# Minibinder design against a bacterial MIP18 family-like domain-containing protein

Target sequence: MSLPDDTAVLNALSEVIDPEMGVNIVDLGLIYGIERTERGLTVRMTMTSPACPMGAIIEEDVLAELHHLVPGAELAVELVWEPAWTPERMSDKARYILGWEGTA

Starting binder: SPEEVARELFLTALRKMMRFAESGSEEDYREAKRAFRRAWEYIRREFGDGGRVLMYFVYFALRLLRRLRRAFRRARR

Predicted complex (target, then binder):
């Protein structure tokens, strides 16, 4: 089975928005890793906070995008909390969308 | 003007949402989601949290519509 590369996976996941933040999850820095097996993919990701009420919705959307990208593969989302997400993980695009001053 | 751009992006998303409501196709759903994400990210940038409640409700309405369309397809079989 030929699995898509990390770039293709991240492009598909960029369609998933975090409804609390109003920014896609890739630019928020929520994707921690993409793990491959012979049979499929596991996306390791986090949320902006452990109290985020949208976690299950985001996971559902991630799986939907992965199923569209790789139909028939074994697909999973692994929700991780370490390291904790911080705003420093956001891309420059996410900072622009949120009006974040990113100067060090 | 940013209000004019936001209105056009939002209306584009609504038109695609109505197209999905008519067709029920997953491609039309994904197109509606894409247009909605673009509108939301623009509104978030230009207006901050001011549009969050509206975008929240429309986002969940789109998701509910998808669940209903999928249920109708299964019920017809």
């Amino acid at each position: 089975m030929s699995l898509p590369d990390d770039t293709a996976v991240l492009n598909a996941l960029s369609e998933v928005i975090d409804p609390e933040m109003g920014v896609n999850i890739v630019d928020l820095g929520l994707i921690y890793g993409i793990e491959r097996t012979e049979r499929g993919l596991t996306v390791r990701m986090t949320m902006t906070s452990p109290a985020c009420p949208m976690g299950a919705i985001i996971e559902e959307d991630v799986l939907a995008e992965l199923h569209h990208l790789v139909p028939g593969a074994e697909l999973a989302v692994e929700l991780v909390w370490e390291p904790a997400w911080t705003p420093e993980r956001m891309s420059d695009k996410a900072r622009y969308i949120l009006g974040w001053e990113g100067t060090a | 003007s940013p209000e004019e751009v936001a209105r056009e992006l939002f209306l584009t998303a609504l038109r695609k949402m109505m197209r999905f409501a008519e067709s029920g196709s997953e491609e039309d759903y994904r197109e509606a989601k894409r247009a909605f994400r673009r509108a939301w990210e623009y509104i978030r940038r230009e207006f901050g949290d001011g549009g969050r409640v509206l975008m929240y409700f429309v986002y969940f309405a789109l998701r509910l519509l998808r669940r209903l369309r999928r249920a109708f397809r299964r019920a017809r079989r």

All structures and effects described here were computed, and none was measured by experiment.

## Binder helices 2 and 3 and the preceding loop

Candidate 1 made S25D in a binder loop and R74A in helix 3. The starting design could not be placed reliably on the target, so its residues had no known partners. Carrying both substitutions, the binder was essentially unchanged in predicted binding. Its placement remained uncertain, and neither was kept.

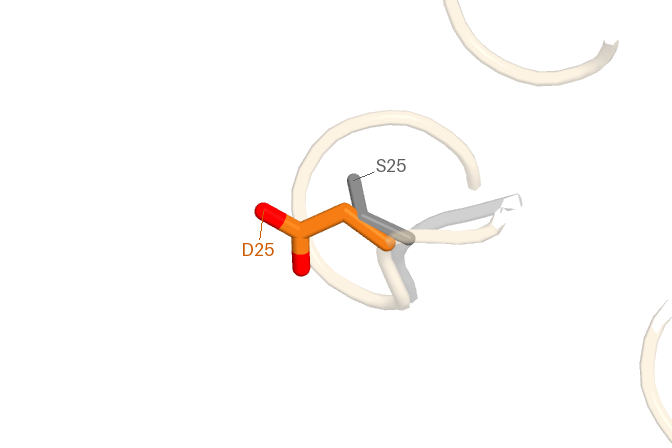
S25D, with no target residue near enough to draw; close-ups show old side chains in gray, new ones in orange and target residues in blue. Each close-up shows one of several predicted models, with close polar atoms joined by dashes; the text counts only contacts that most of the models share.

Candidate 2 combined W40M in helix 2 with R73Q in helix 3, exchanging a bulky ring and a positive charge for smaller, neutral side chains. Predicted binding worsened. No dependable complex emerged to explain why.

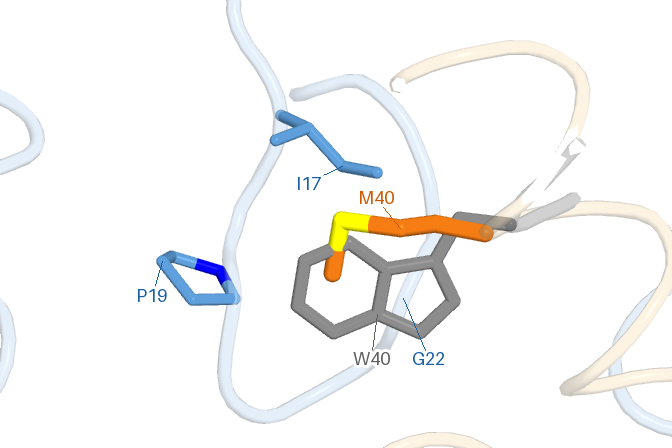
W40M beside target Ile17, Pro19 and Gly22.

Candidate 3 made R30Q in helix 2 and F60M in helix 3. Against the starting design, this variant was predicted to bind more weakly. It too lacked a settled position.

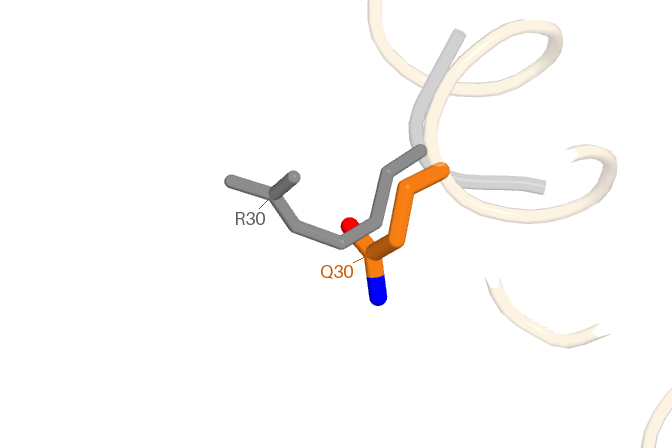
R30Q, with the old binder overlaid on the new pose and no target residue in range.

Candidate 4 removed two helix 2 arginines through R34H and R37N. This binder was computed to bind less strongly than the start, again without trustworthy contacts.

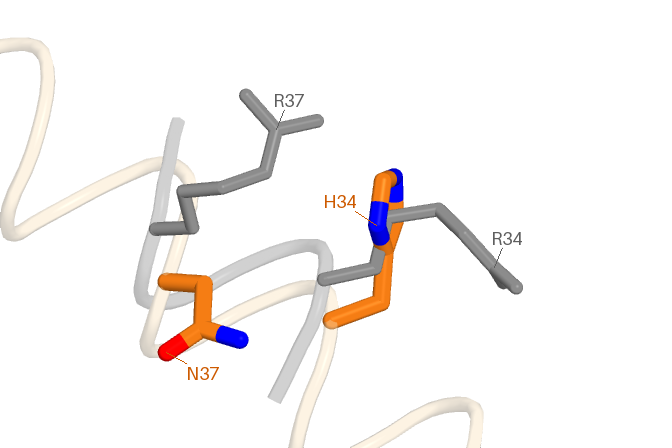
R37N and R34H, with the old binder overlaid on the new pose and no target residue in range.

Candidate 5 brought together E41F and R45K in helix 2 and F60Y in helix 3. With these included, the binder was expected to underperform the start. The added ring and hydroxyl did not establish a clear interface.

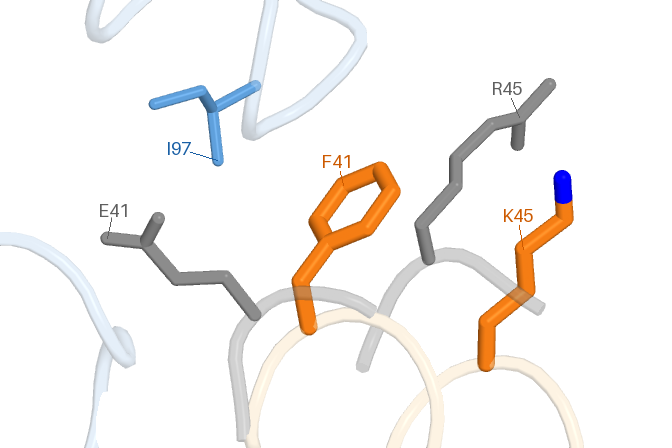
E41F and R45K near target Ile97, with the old binder overlaid on the new pose.

Candidate 6 paired the charge reversal R30E with F60I, which replaced a ring with a branched side chain. Carrying these, the binder was impaired in predicted binding. Its docking stayed too uncertain to suggest a cause.

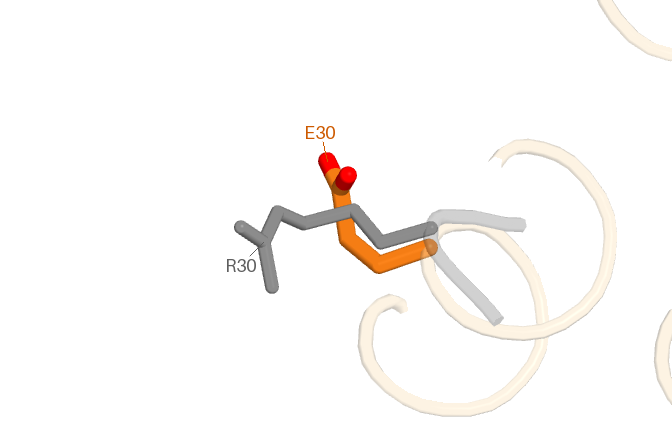
R30E, with the old binder overlaid on the new pose and no target residue in range.

Candidate 7 placed polar rings on neighboring helix 2 positions through W40H and E41Y. Modelled binding declined, and the complex remained ill defined.

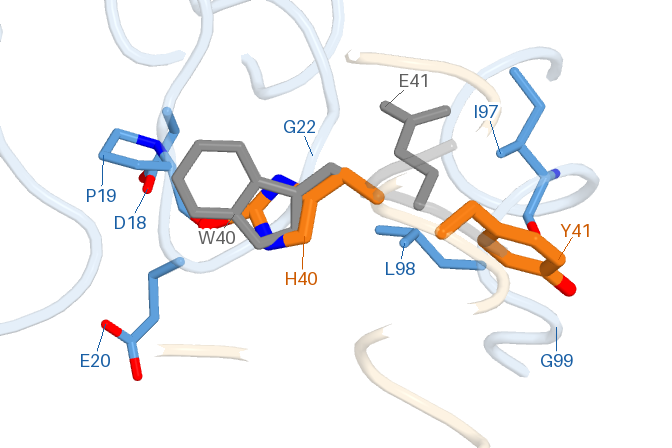
E41Y and W40H near target Asp18 to Glu20, Gly22 and Ile97 to Gly99, with the old binder overlaid on the new pose.

Candidate 8 made R34A and W40M in helix 2 and Y59F in helix 3. This variant was predicted to bind tighter than the start, and became the best design so far. It had a well-defined position: binder Met40 rested against target Ile17 and Gly22, and binder Phe59 against target Ile17, Pro19, Met54 and Ile57. Binder Ala34 had no consistent partner. Losing the tyrosine hydroxyl plausibly suited this nonpolar patch, though no substitution was isolated, and W40M had not been enough in candidate 2.

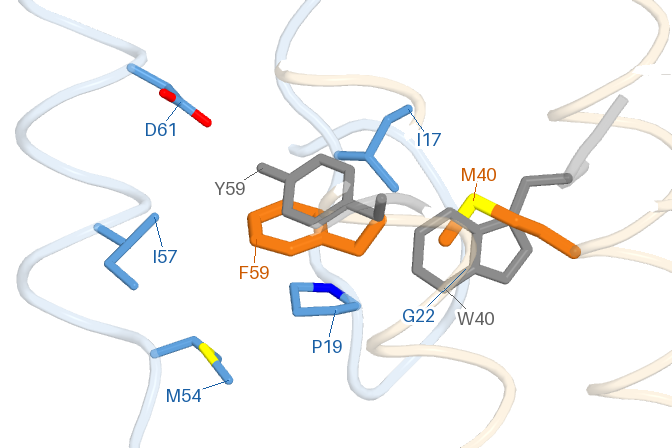
Y59F and W40M among target Ile17, Pro19, Gly22, Met54, Ile57 and Asp61.

## The target's helices and Ile97 region

Candidate 9 made F60E and R73Q in helix 3. Binder Phe60 had lain against target Met54 and Ile57, and binder Arg73 against target His68. This binder was predicted to bind far more weakly than the best design so far, and no longer docked reliably. A likely cause was the charge placed against nonpolar side chains, near the target's acidic Glu60 and Asp61.

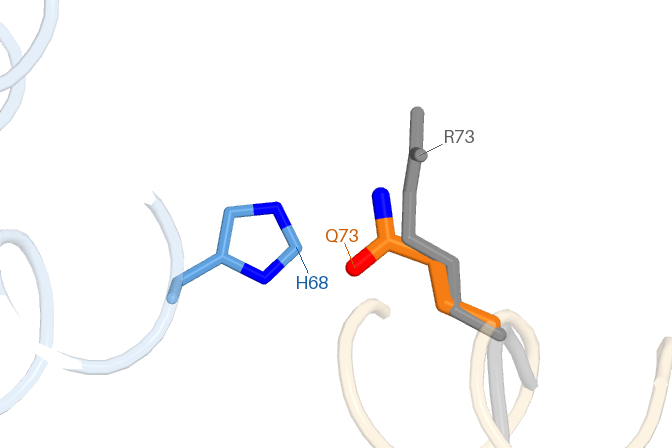
R73Q near target His68, with the variant overlaid on the earlier design's pose.

Candidate 10 combined R37L with R73Q. Binder Arg37, in helix 2, had hydrogen-bonded to the backbone of target Ser14, while binder Arg73 touched target His68. With this pair, the binder was expected to outbind the best design so far by a wide margin, and both were carried forward. Binder Leu37 joined the packing around target Ile17, and binder Gln73 hydrogen-bonded to target His68. Binder Arg66, Arg69 and Arg70 also gained contacts with target Asp61, Glu15 and His68, respectively. Since R73Q had appeared in two weaker candidates, better nonpolar coverage by leucine was the likelier driver, though it was never tested alone.

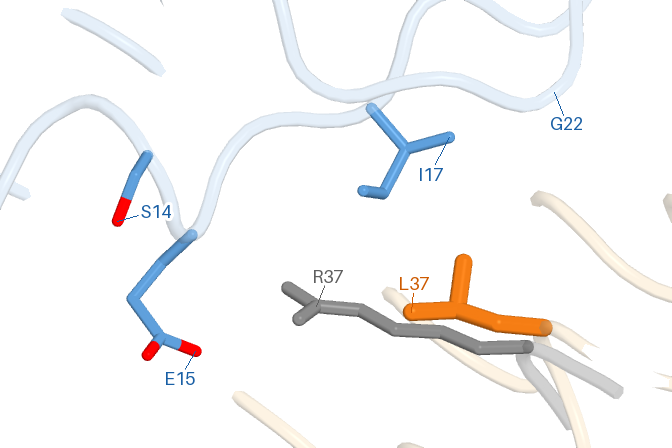
R37L beside target Ser14, Glu15, Ile17 and Gly22.

Candidate 11 made E41Q, R44F and R45K in helix 2. Binder Glu41 had touched target Ile97, binder Arg44 had leaned on target Met21 and Leu98, and binder Arg45 had hydrogen-bonded to the backbone of target Tyr96 and Ile97. Carrying all three, the binder was about unchanged in predicted binding, so they were not adopted. The replacements kept most of those partners, and binder Gln41 added a hydrogen bond to the backbone of target Gly22. This edge apparently accepted different side chains that preserved its packing.

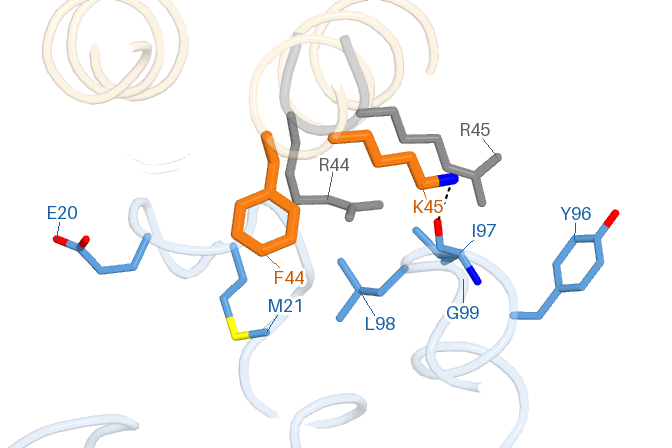
R44F and R45K near target Glu20, Met21 and Tyr96 to Gly99.

## The target's acidic residues and Met54

Candidate 12 made K33E in helix 2 and R66Q in helix 3. Binder Lys33 had formed a salt bridge with target Glu15. Binder Arg66 had formed salt bridges with target Asp61 and Glu65 and a hydrogen bond to the Glu15 backbone. Predicted binding worsened. Binder Glu33 now sat near the like-charged target Glu15, and binder Gln66 kept only the backbone bond. Binder Arg30 picked up a salt bridge to target Glu15, but binder Tyr29 lost its hydrogen bond there. Poorer charge matching probably explained the decline.

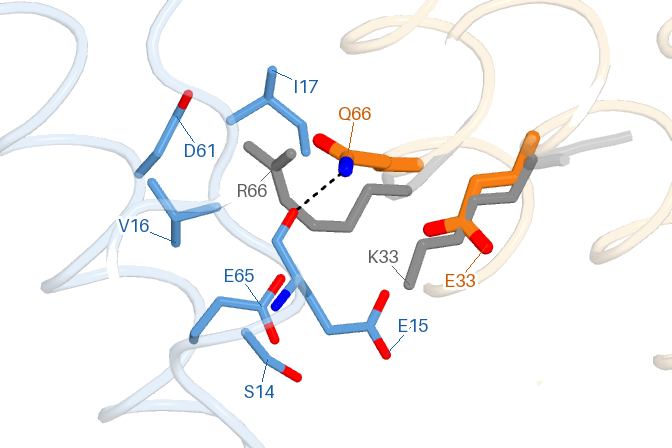
R66Q and K33E near target Ser14 to Ile17, Asp61 and Glu65.

Candidate 13 made R44M, R63N and R70Q. Binder Arg44 had covered target Met21 and Leu98. In helix 3, Arg63 had touched target Ile57 and paired with target Glu60 and Asp61, while Arg70 paired with target Glu65 and hydrogen-bonded to target His68. Against the best design so far, the variant was predicted to bind much more weakly. Its placement became uncertain, plausibly because so much positive charge was withdrawn from an acidic surface.

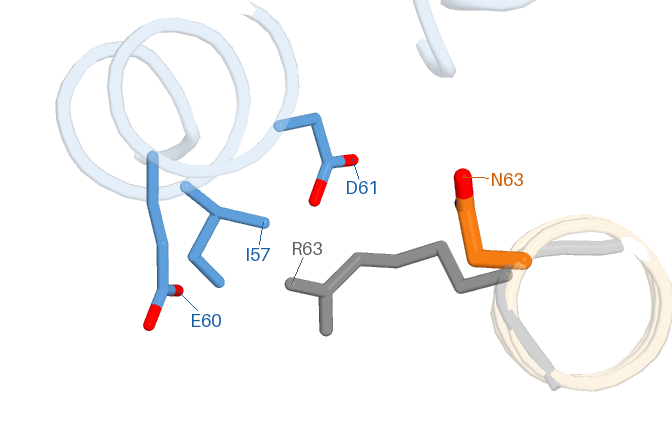
R63N near target Ile57, Glu60 and Asp61, with the variant overlaid on the earlier design's pose.

Candidate 14 combined R45W with F59M. Binder Arg45 had bonded to the backbone of target Tyr96 and Ile97, and binder Phe59 had sat against target Pro19, Met54 and Ile57. This binder was computed to bind far less strongly, with no dependable docking. Methionine may have filled the patch less well than a flat ring, or tryptophan may have fitted poorly where flexible arginine and lysine had served.

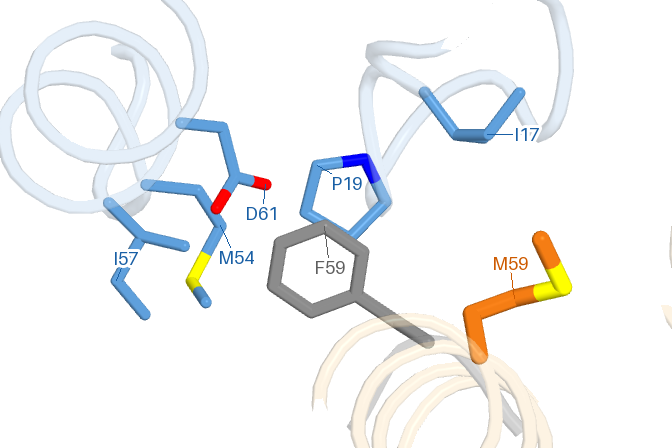
F59M among target Ile17, Pro19, Met54, Ile57 and Asp61.

Candidate 15 made Y56M and R70N in helix 3. Binder Tyr56 had touched target Pro19, Glu20 and Met54, hydrogen-bonding to Glu20, and binder Arg70 had engaged target Glu65 and His68. With both included, the binder was expected to outbind the best design so far, and it took that place. Binder Met56 touched only target Met54, while binder Asn70 hydrogen-bonded to target Glu65 and His68. Binder Phe60 and Arg63 lost packing against target Met54 and Asp61, respectively. These sparser contacts did not explain the gain.

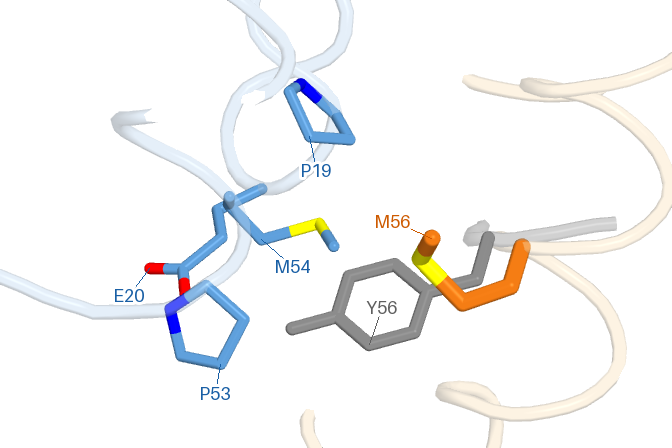
Y56M beside target Pro19, Glu20, Pro53 and Met54.

## Around target Glu15, Glu65 and His68

Candidate 16 made K33Q and Q73E. Binder Lys33 had paired with target Glu15, and binder Gln73 had hydrogen-bonded to target His68. Carrying these, the binder was roughly unchanged in predicted binding, and neither was kept. Both new side chains hydrogen-bonded to the same partners, and binder Arg30 gained a salt bridge with target Glu15, perhaps standing in for the lysine.

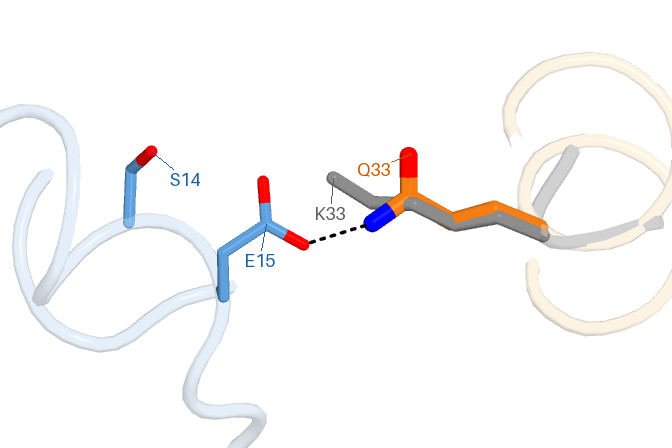
K33Q beside target Ser14 and Glu15.

Candidate 17 paired M56L with N70A. Binder Met56 had touched target Met54, and binder Asn70 had bonded to target Glu65 and His68. Predicted binding fell sharply. Binder Leu56 still reached target Met54, but binder Ala70 had no lasting contact, and binder Arg66 lost its packing on target Glu65. The missing hydrogen bonds at position 70 were therefore the likelier cause.

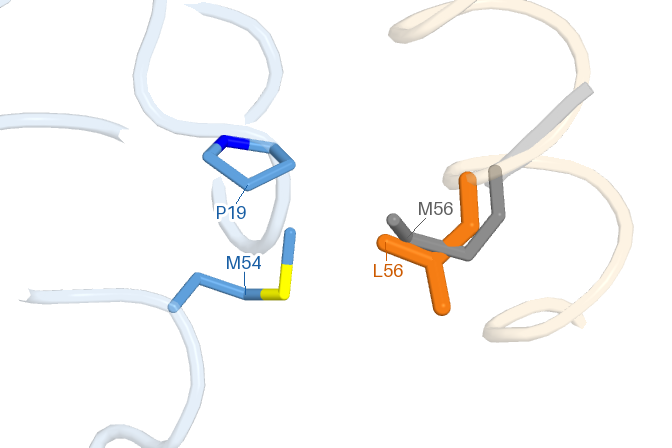
M56L beside target Pro19 and Met54.

Candidate 18 made R66N and N70Y. Binder Arg66 had spanned target Glu15, Asp61 and Glu65, next to binder Asn70 on target Glu65 and His68. Against the best design so far, this variant was predicted to bind far more weakly, and it could not be placed reliably. Asparagine lacked arginine's reach and charge, and tyrosine may have been too bulky to reproduce the bonds at position 70.

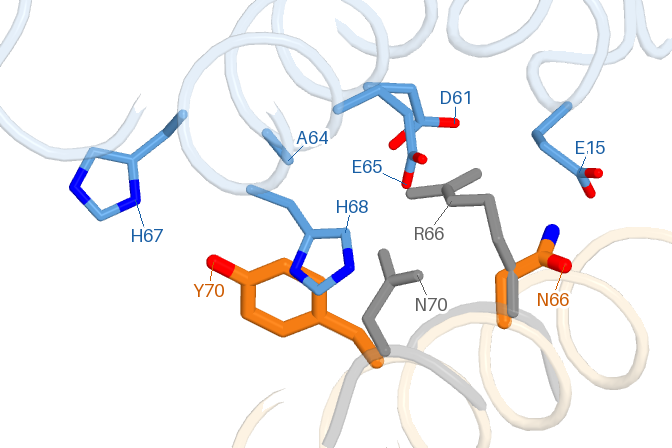
R66N and N70Y near target Glu15, Asp61, Ala64, Glu65, His67 and His68, with the variant overlaid on the earlier design's pose.

Candidate 19 made R44A, R63Q and N70G. Binder Arg44 had covered target Met21 and Leu98, binder Arg63 had engaged target Ile57, Glu60 and Asp61, and binder Asn70 had bonded to target Glu65 and His68. This binder was modelled as binding much less strongly, with no clear position. Lost packing, lost salt bridges and a helix-weakening glycine could each have contributed.

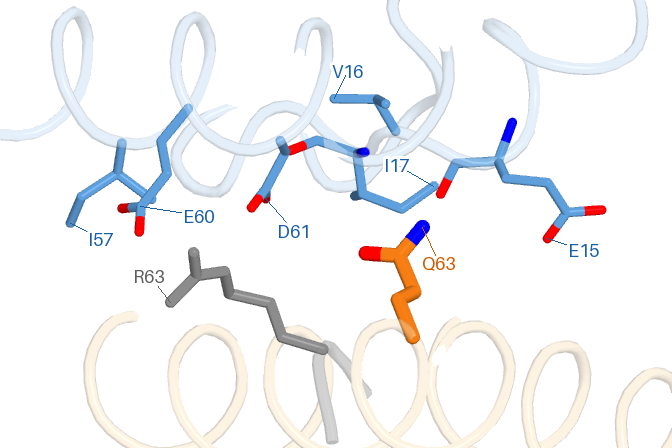
R63Q near target Glu15 to Ile17, Ile57, Glu60 and Asp61, with the variant overlaid on the earlier design's pose.

## The interface as a whole

Candidate 15 was the best design overall, carrying R34A, R37L, W40M, Y56M, Y59F, R70N and R73Q. It had a confidently modelled interface and was predicted to bind far better than the start.

Final binder: SPEEVARELFLTALRKMMRFAESGSEEDYREAKAAFLRAMEYIRREFGDGGRVLMMFVFFALRLLRRLRNAFQRARR

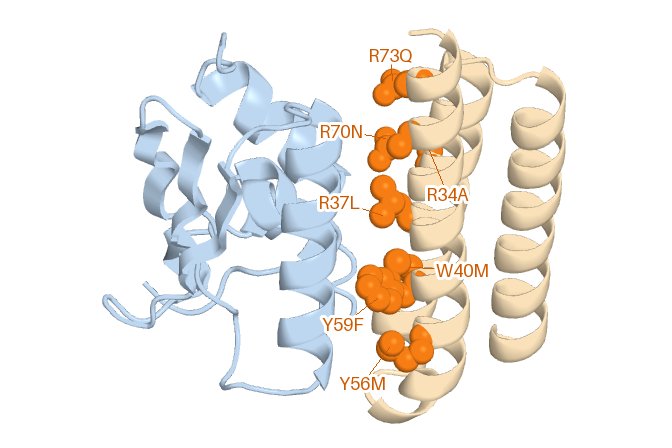
The final complex, with the target pale blue, the binder pale orange and side chains that differ from the start as orange spheres.

Substitutions always came in groups, so the preferences at single positions remained inferences. The predictions favored a nonpolar center, with binder Leu37, Met40, Phe59 and Leu62 around target Ile17, and binder Met56, Phe59 and Phe60 over the patch formed by target Pro19, Met54 and Ile57. At the edge, they favored a side chain at binder position 44 large enough to cover target Met21 and Leu98, such as arginine or phenylalanine.

Beside that center, they favored long, positive side chains, with binder Arg63, Arg66 and Arg67 facing target Glu60, Asp61 and Glu65. Hydrogen-bonding groups suited binder position 70, where asparagine reached target Glu65 and His68, and position 73, where glutamine or glutamate met His68. Lysine or glutamine at binder position 33 served target Glu15.

The predictions argued against acidic residues at binder positions 33 and 60, neutral replacements for Arg63 or Arg66, and alanine, glycine or tyrosine at position 70. They also disfavored exchanging Phe59 for methionine together with placing tryptophan at position 45.